Student: The target is an Hpt domain-containing protein from an unclassified Halobacteriovorax: MIFVKADIDPELVSLIPDFIKYTLLDYEKLSSFYKLNDIGGMSSVCHTILGSAKSYGFFQLDQIVFNLQKALKDGDEDSLQKWFETLSRYAEFLKEQYC

The starting design is an 89-residue minibinder: DELEELFEIDFDEDWSKEELIEYFKKKRDELKEYIKNLDKKKKEKRERAKRILSAVRDSIYRFVSSDGSESSIKRVVEAFKALKRVLSA

The two are predicted to dock like this:
């Protein structure tokens, strides 16, 4: 997946710093659960991110986390690893572009 | 006019977190109805407003999860102001 900047409504720009902060904290939680193989914890964090990403125009984030949640449901370890690695690269992209 | 009345945010500093939650949810729902009833000729404005209303909904969700601090209230108010600016344009 090639990462592109979000399509942020100009009127929401002032809210983006907090959204990025909370999203990166959620990523750290998800990363901790991934290392522990805590499927329930990972699923809970995915649900939180999915509740907000689309609202701010972060459609790639929404798609990555949707696929990660699907891999958790399906017990598909190869997809889980693929999408977690994709999310990790996307988190670095967020830090680079918005921090 | 009707829009100015909808955006008159008038809450008491002494209100509990629960009272503020109910106030913000009520204002959110009133604006949802206003946006829903916008003239068909303003389709782009209505769709943009719906997207920003989603951000208002998110800010209220985070306020519910928060300690109820002044900064969390300020983020909710800022989201409502963003919606006001889009609807007033």
């Amino acid at each position: 997946m090639i990462f592109v900047k979000a399509d942020i409504d100009p009127e929401l720009v002032s809210l983006i710093p907090d959204f990025i902060k909370y999203t990166l904290l959620d990523y750290e939680k998800l990363s901790s659960f991934y290392k522990l193989n805590d499927i329930g914890g990972m699923s809970s964090v995915c649900h939180t991110i999915l509740g907000s990403a689309k609202s701010y125009g972060f459609f790639q984030l929404d798609q990555i986390v949707f696929n990660l949640q699907k891999a958790l449901k399906d017990g598909d370890e190869d997809s889980l690893q693929k999408w977690f690695e994709t999310l990790s690269r996307y988190a670095e992209f967020l830090k680079e572009q918005y921090c | 006019d009707e829009l100015e009345e909808l955006f008159e945010i008038d809450f008491d500093e002494d209100w509990s977190k629960e009272e503020l939650i109910e106030y913000f949810k009520k204002k959110r729902d009133e604006l949802k109805e206003y946006i829903k009833n916008l003239d068909k000729k303003k389709k782009e404005k209505r769709e943009r407003a719906k997207r920003i209303l989603s951000a208002v909904r998110d800010s209220i969700y985070r306020f519910v999860s928060s300690d109820g601090s002044e900064s969390s209230i300020k983020r909710v108010v800022e989201a409502f102001k963003a919606l006001k600016r889009v609807l007033s344009a």

How does it sit?

Tutor: Its third and fourth helices rest against a mostly helical surface, covering target Leu12, Leu15 and Tyr56, while its arginines form salt bridges with target Asp9, Glu11 and Asp18. All structures and binding effects here are computed, not measured. Residues belong to the binder unless labelled target.

Student: Ala55 lies against target Leu12 and Tyr56. What is predicted for Ala55→Ser?

Tutor: Decline. No reliable pose emerges, but a hydroxyl probably suits those greasy neighbours poorly.

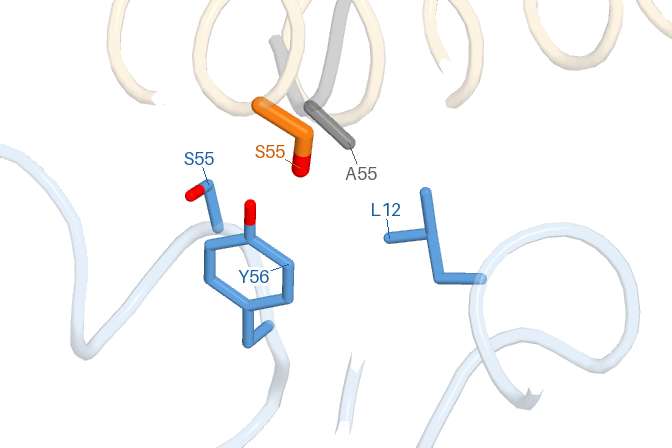
Ala55→Ser beside target Leu12, Ser55 and Tyr56, with the old side chain gray, the new orange and target residues blue. These views use one predicted model apiece and draw its polar contacts as dashes; only those that persist from model to model count as bonds in the text.

Student: Ala82 and Val86 both touch target Glu11. Does Ala82→Met + Val86→Ile leave binding intact?

Tutor: No, predicted binding is severely impaired. The placement is uncertain; either larger side chain might crowd the interface.

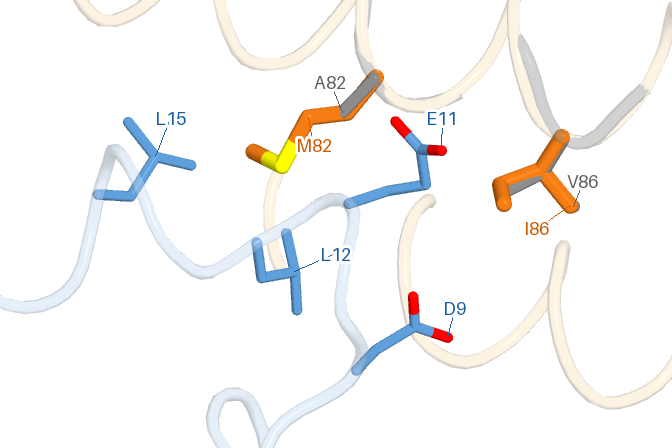
Ala82→Met + Val86→Ile laid onto the earlier pose, with target Asp9, Glu11, Leu12 and Leu15.

Student: Is Val86→Asp, at that same contact, a downgrade?

Tutor: Yes, a predicted downgrade, without a dependable pose. Aspartate probably repels target Glu11.

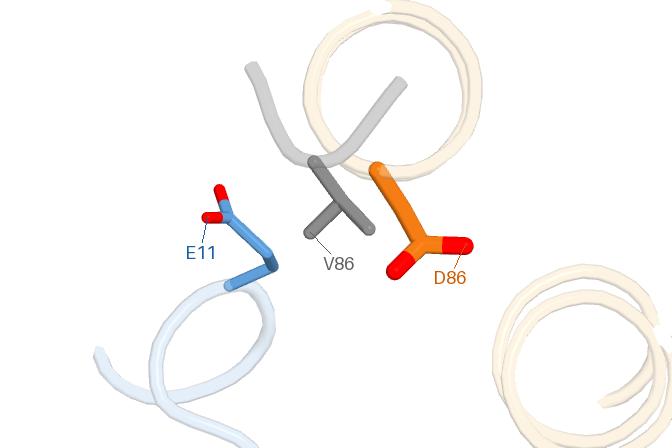
Val86→Asp beside target Glu11.

Student: Arg48 pairs with target Asp9, while Glu78 hydrogen-bonds to target Ser14 and touches target Leu15. After Arg48→Lys + Glu78→Asp, does binding go down?

Tutor: Yes, it is expected to. The geometry is unresolved, but both charges are preserved, so shorter reach may be responsible.

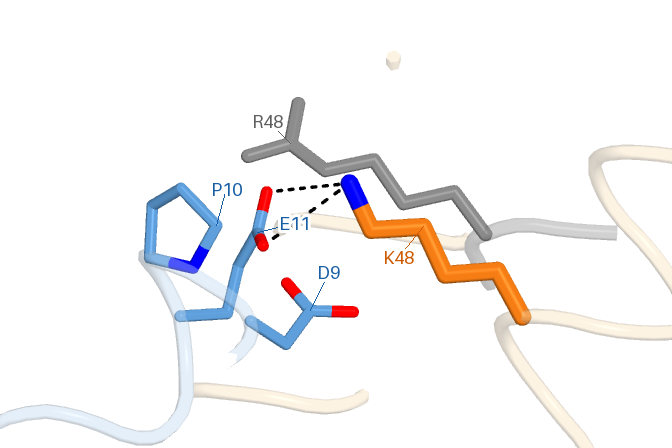
Arg48→Lys beside target Asp9, Pro10 and Glu11.

Student: Ala79 grazes target Leu15. How would you characterise Ala79→Glu?

Tutor: Unfavourable: modelled binding suffers. No clear pose results; a carboxylate may be costly to bury beside leucine.

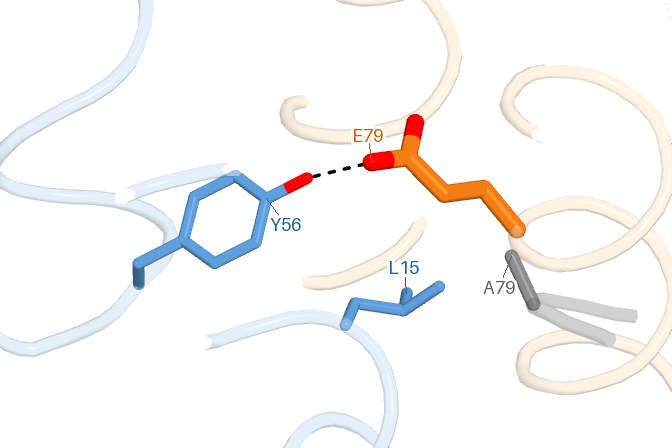
Ala79→Glu beside target Leu15 and Tyr56.

Student: Asp58 touches target Ser52 and hydrogen-bonds to target Tyr56; Ala82 and Arg85 meet target Glu11. What is the verdict on Asp58→Gln + Ala82→Leu + Arg85→Gly?

Tutor: A steep predicted decline. The candidate cannot be placed reliably. Glycine gives up a salt bridge and may loosen the helix, though any of the three could contribute.

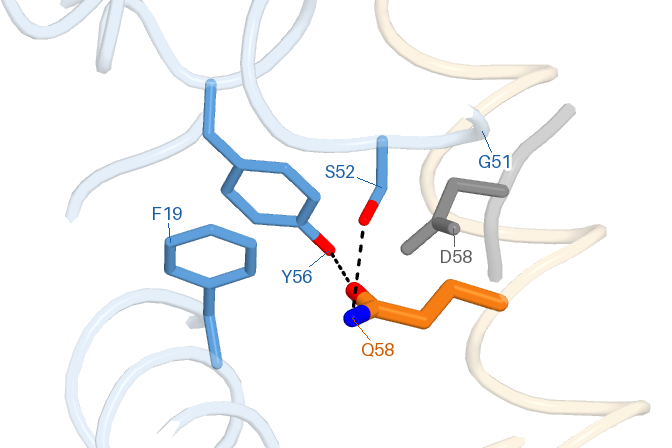
Asp58→Gln beside target Phe19, Gly51, Ser52 and Tyr56.

Student: Ala55 and Asp58 both lean on target Tyr56. Does binding survive Ala55→Val + Asp58→His?

Tutor: Yes, and it is predicted to improve, making this the incumbent, our best so far. Val55 keeps alanine's contacts and adds target Ser55; His58 keeps aspartate's, including the hydrogen bond. Fuller packing or removal of a partly buried charge could explain it.

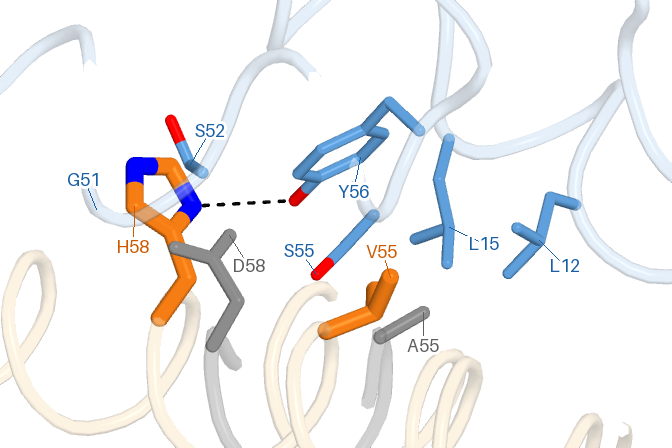
Ala55→Val + Asp58→His beside target Leu12, Ser52, Ser55 and Tyr56.

Student: Lys36, in the second helix, and Lys50, in the third, make no lasting target contact. Is Lys36→Asp + Lys50→Arg a step down from the incumbent?

Tutor: No, a computed upgrade, and both are kept. Neither new residue engages the target, so contacts do not explain the gain.

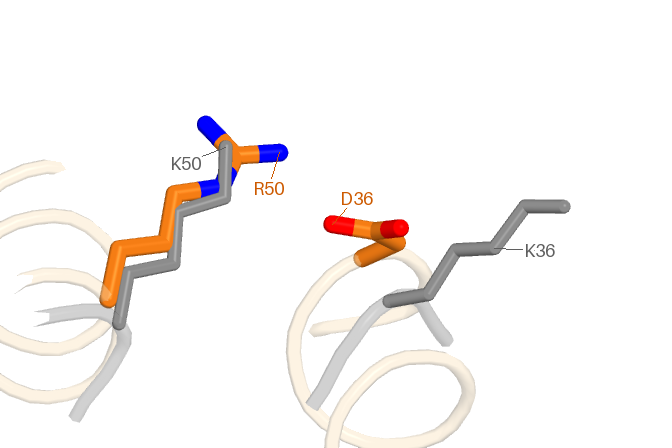
Lys36→Asp + Lys50→Arg, with no target residue close enough to draw.

Student: Arg75 forms a salt bridge with target Asp18 and a hydrogen bond with target Tyr22. Does binding fall after Arg75→Gln?

Tutor: No, it stays about level in the prediction, and the incumbent stands. Gln75 still touches target Asp18 but makes neither bond, suggesting they contribute little overall.

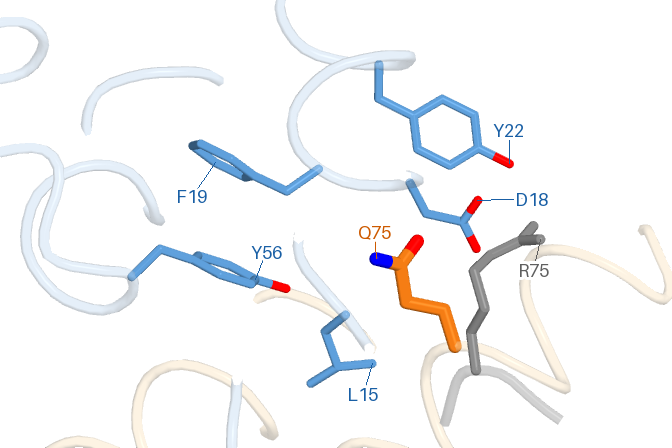
Arg75→Gln beside target Leu15, Asp18 and Tyr22.

Student: So Arg75 remains, while Ser59 and Ser71 lack steady target partners. What is the effect of Ser59→Ile + Ser71→Tyr + Arg75→Lys?

Tutor: Favourable: predicted binding improves, and all three carry forward. Tyr71 lies against target Asp18 and hydrogen-bonds to it, Ile59 brushes target Tyr56, and Lys75 only skims target Ser14, Leu15 and Asp18. Arg51 also reaches target Ser55. Tyrosine's longer reach plausibly helps, but its share is not isolated.

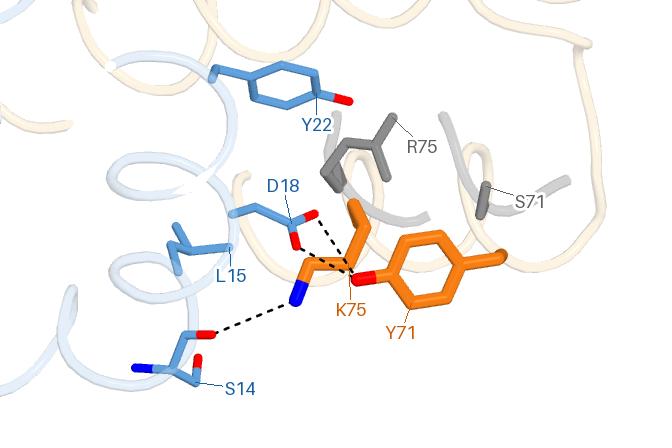
Ser71→Tyr + Arg75→Lys beside target Ser14, Leu15, Asp18 and Tyr22.

Student: Ser54 hydrogen-bonds to target Ser55. Give me a verdict on Ser54→Gly.

Tutor: Improvement, as modelled, so it joins the incumbent. Gly54 loses the bond and hardly meets that serine. The contacts offer no clear reason; perhaps removing the side chain lets neighbours settle better.

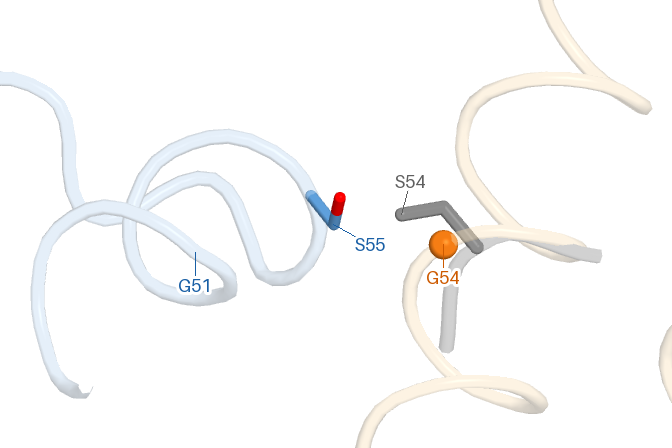
Ser54→Gly beside target Gly51 and Ser55.

Student: Neither Asp1, at the chain's tip, nor Ile73, in the fourth helix, holds onto the target. Does Asp1→Pro + Ile73→Gly preserve binding?

Tutor: No, computed binding is greatly impaired. Both positions stay off the interface. Lys75 gains contact with target Asp18, but Tyr71 loses its hydrogen bond there, Tyr61 leaves target Thr48, and Glu78 leaves target Leu15. Glycine may destabilise the fourth helix, although proline's part cannot be separated.

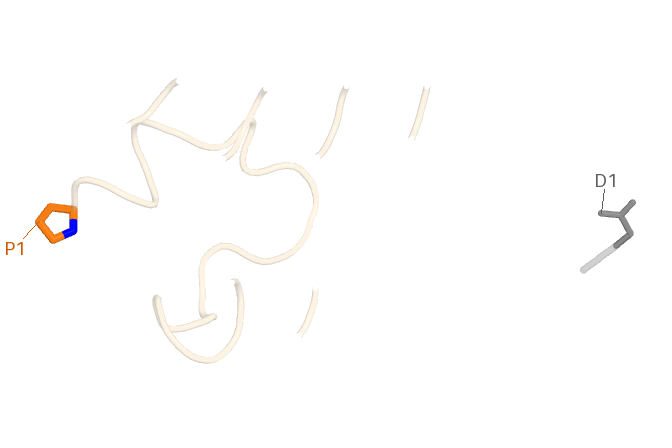
Asp1→Pro, with the old binder laid onto the new pose and no target residue nearby.

Student: Arg48 pairs with target Asp9, Ile59 grazes target Tyr56, and Glu78 meets target Ser14 and Leu15. Should Arg48→Asn + Ile59→Leu + Glu78→Lys count as a downgrade?

Tutor: Yes, a large one by prediction. Asn48 loses the salt bridge, and Val86 parts from target Glu11. Lys78 retains both partners, Leu59 reaches target Leu15, Ile52 touches target Asp9, and Lys75 pairs with target Asp18. Losing Arg48 may outweigh those gains, but the charge reversal at 78 could also matter.

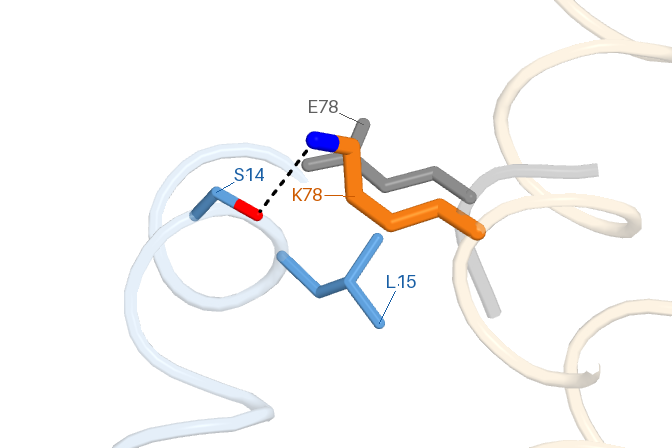
Glu78→Lys beside target Ser14 and Leu15.

Student: Val55 nestles among target Leu12, Ser55 and Tyr56. Does binding drop with Val55→Pro?

Tutor: Yes, modelled binding drops. Pro55 keeps those neighbours and Ile52 gains target Asp9, while Glu78 loses target Leu15. Proline lacks the backbone hydrogen that helical bonding uses, so it probably distorts the third helix.

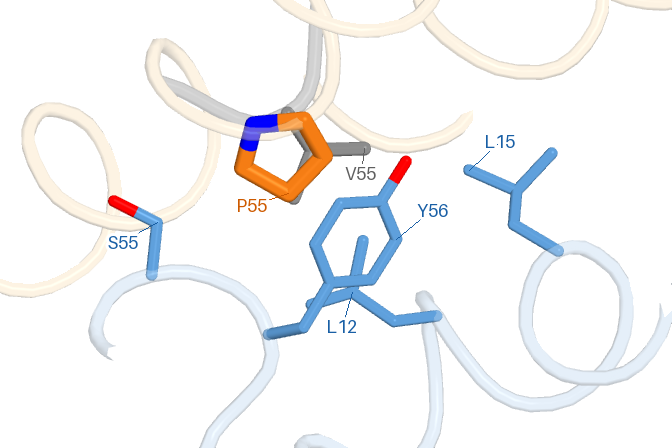
Val55→Pro beside target Leu12, Leu15, Ser55 and Tyr56.

Student: Glu8, in a loop, and Glu70 and Lys81, in the fourth helix, have no stable target contacts. Characterise Glu8→Lys + Glu70→Lys + Lys81→Arg.

Tutor: Neutral: predicted binding is essentially unaltered, so the incumbent stays. The replacements find no target partner, which may be why added positive charge brings nothing. Glu78 lets go of target Ser14 and Leu15 without evident cost.

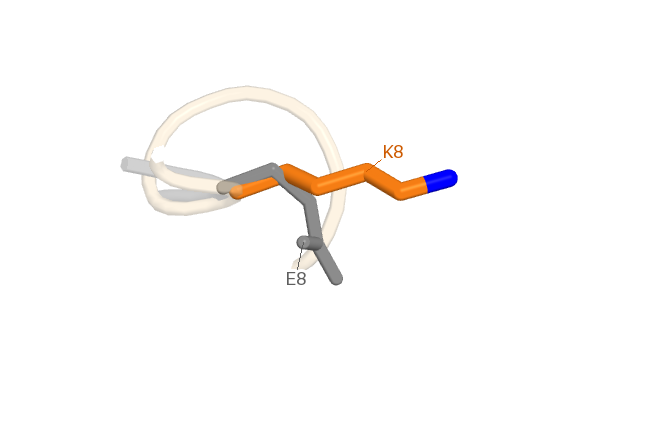
Glu8→Lys, with no target residue within drawing range.

Student: Ile21, in the second helix, and Asp39, in a loop, also lie off the interface. Sum up Ile21→Val + Asp39→Pro.

Tutor: No appreciable predicted change, and neither is kept. Both remain without target contacts, and the fold presumably tolerates them, though Glu78 slips off target Leu15.

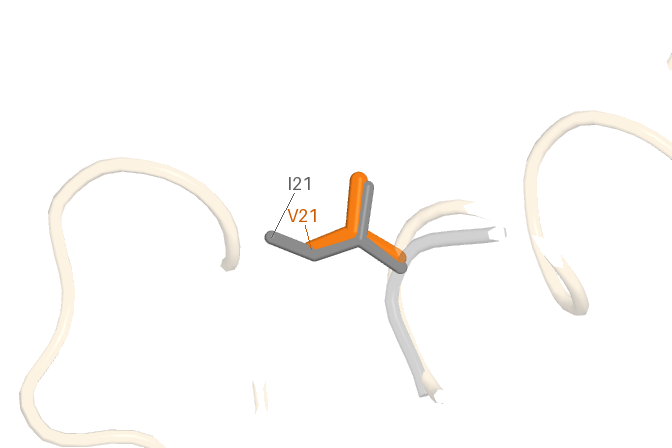
Ile21→Val, with no target residue near enough to show.

Student: Which design is best overall?

Tutor: The incumbent carrying Lys36→Asp + Lys50→Arg + Ser54→Gly + Ala55→Val + Asp58→His + Ser59→Ile + Ser71→Tyr + Arg75→Lys. It is predicted to bind far better than the start, with a confidently modelled interface.

Its sequence is: DELEELFEIDFDEDWSKEELIEYFKKKRDELKEYIDNLDKKKKEKRERARRILGVVRHIIYRFVSSDGSEYSIKKVVEAFKALKRVLSA

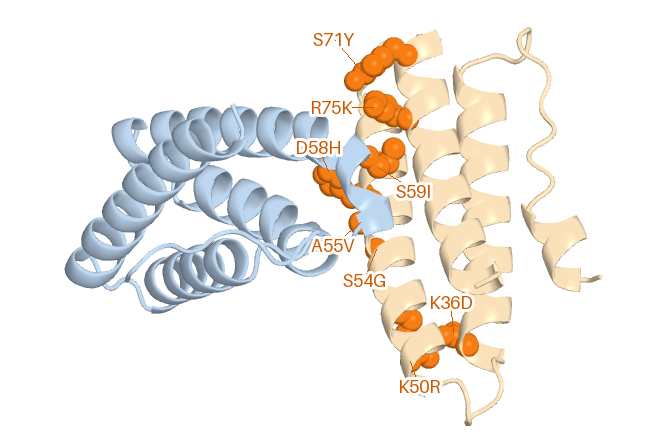
The final complex, target pale blue and binder pale orange, with side chains that differ from the start as orange spheres.

Student: What does this target want from a binder?

Tutor: On the third helix, the predictions favour a compact hydrophobic residue, Val55, against target Leu12 and Tyr56, together with His58 hydrogen-bonding to that tyrosine, and glycine at 54. Around them, Ile52 covers target Leu12 and Tyr61 rests on target Thr48.

They also favour keeping long positive side chains opposite the acids: Arg48 at target Asp9, Arg62 at target Asp26 and Arg85 at target Glu11, though none was changed alone. Target Asp18 seems not to need a salt bridge, and takes a hydrogen bond from Tyr71, which arrives with Ile59 and Lys75.

They disfavour serine or proline at 55 and acids at 79 or 86. On the less certain evidence of combined mutations, they also argue against bulk at 82, shortening Arg48, and glycine at 73 or 85.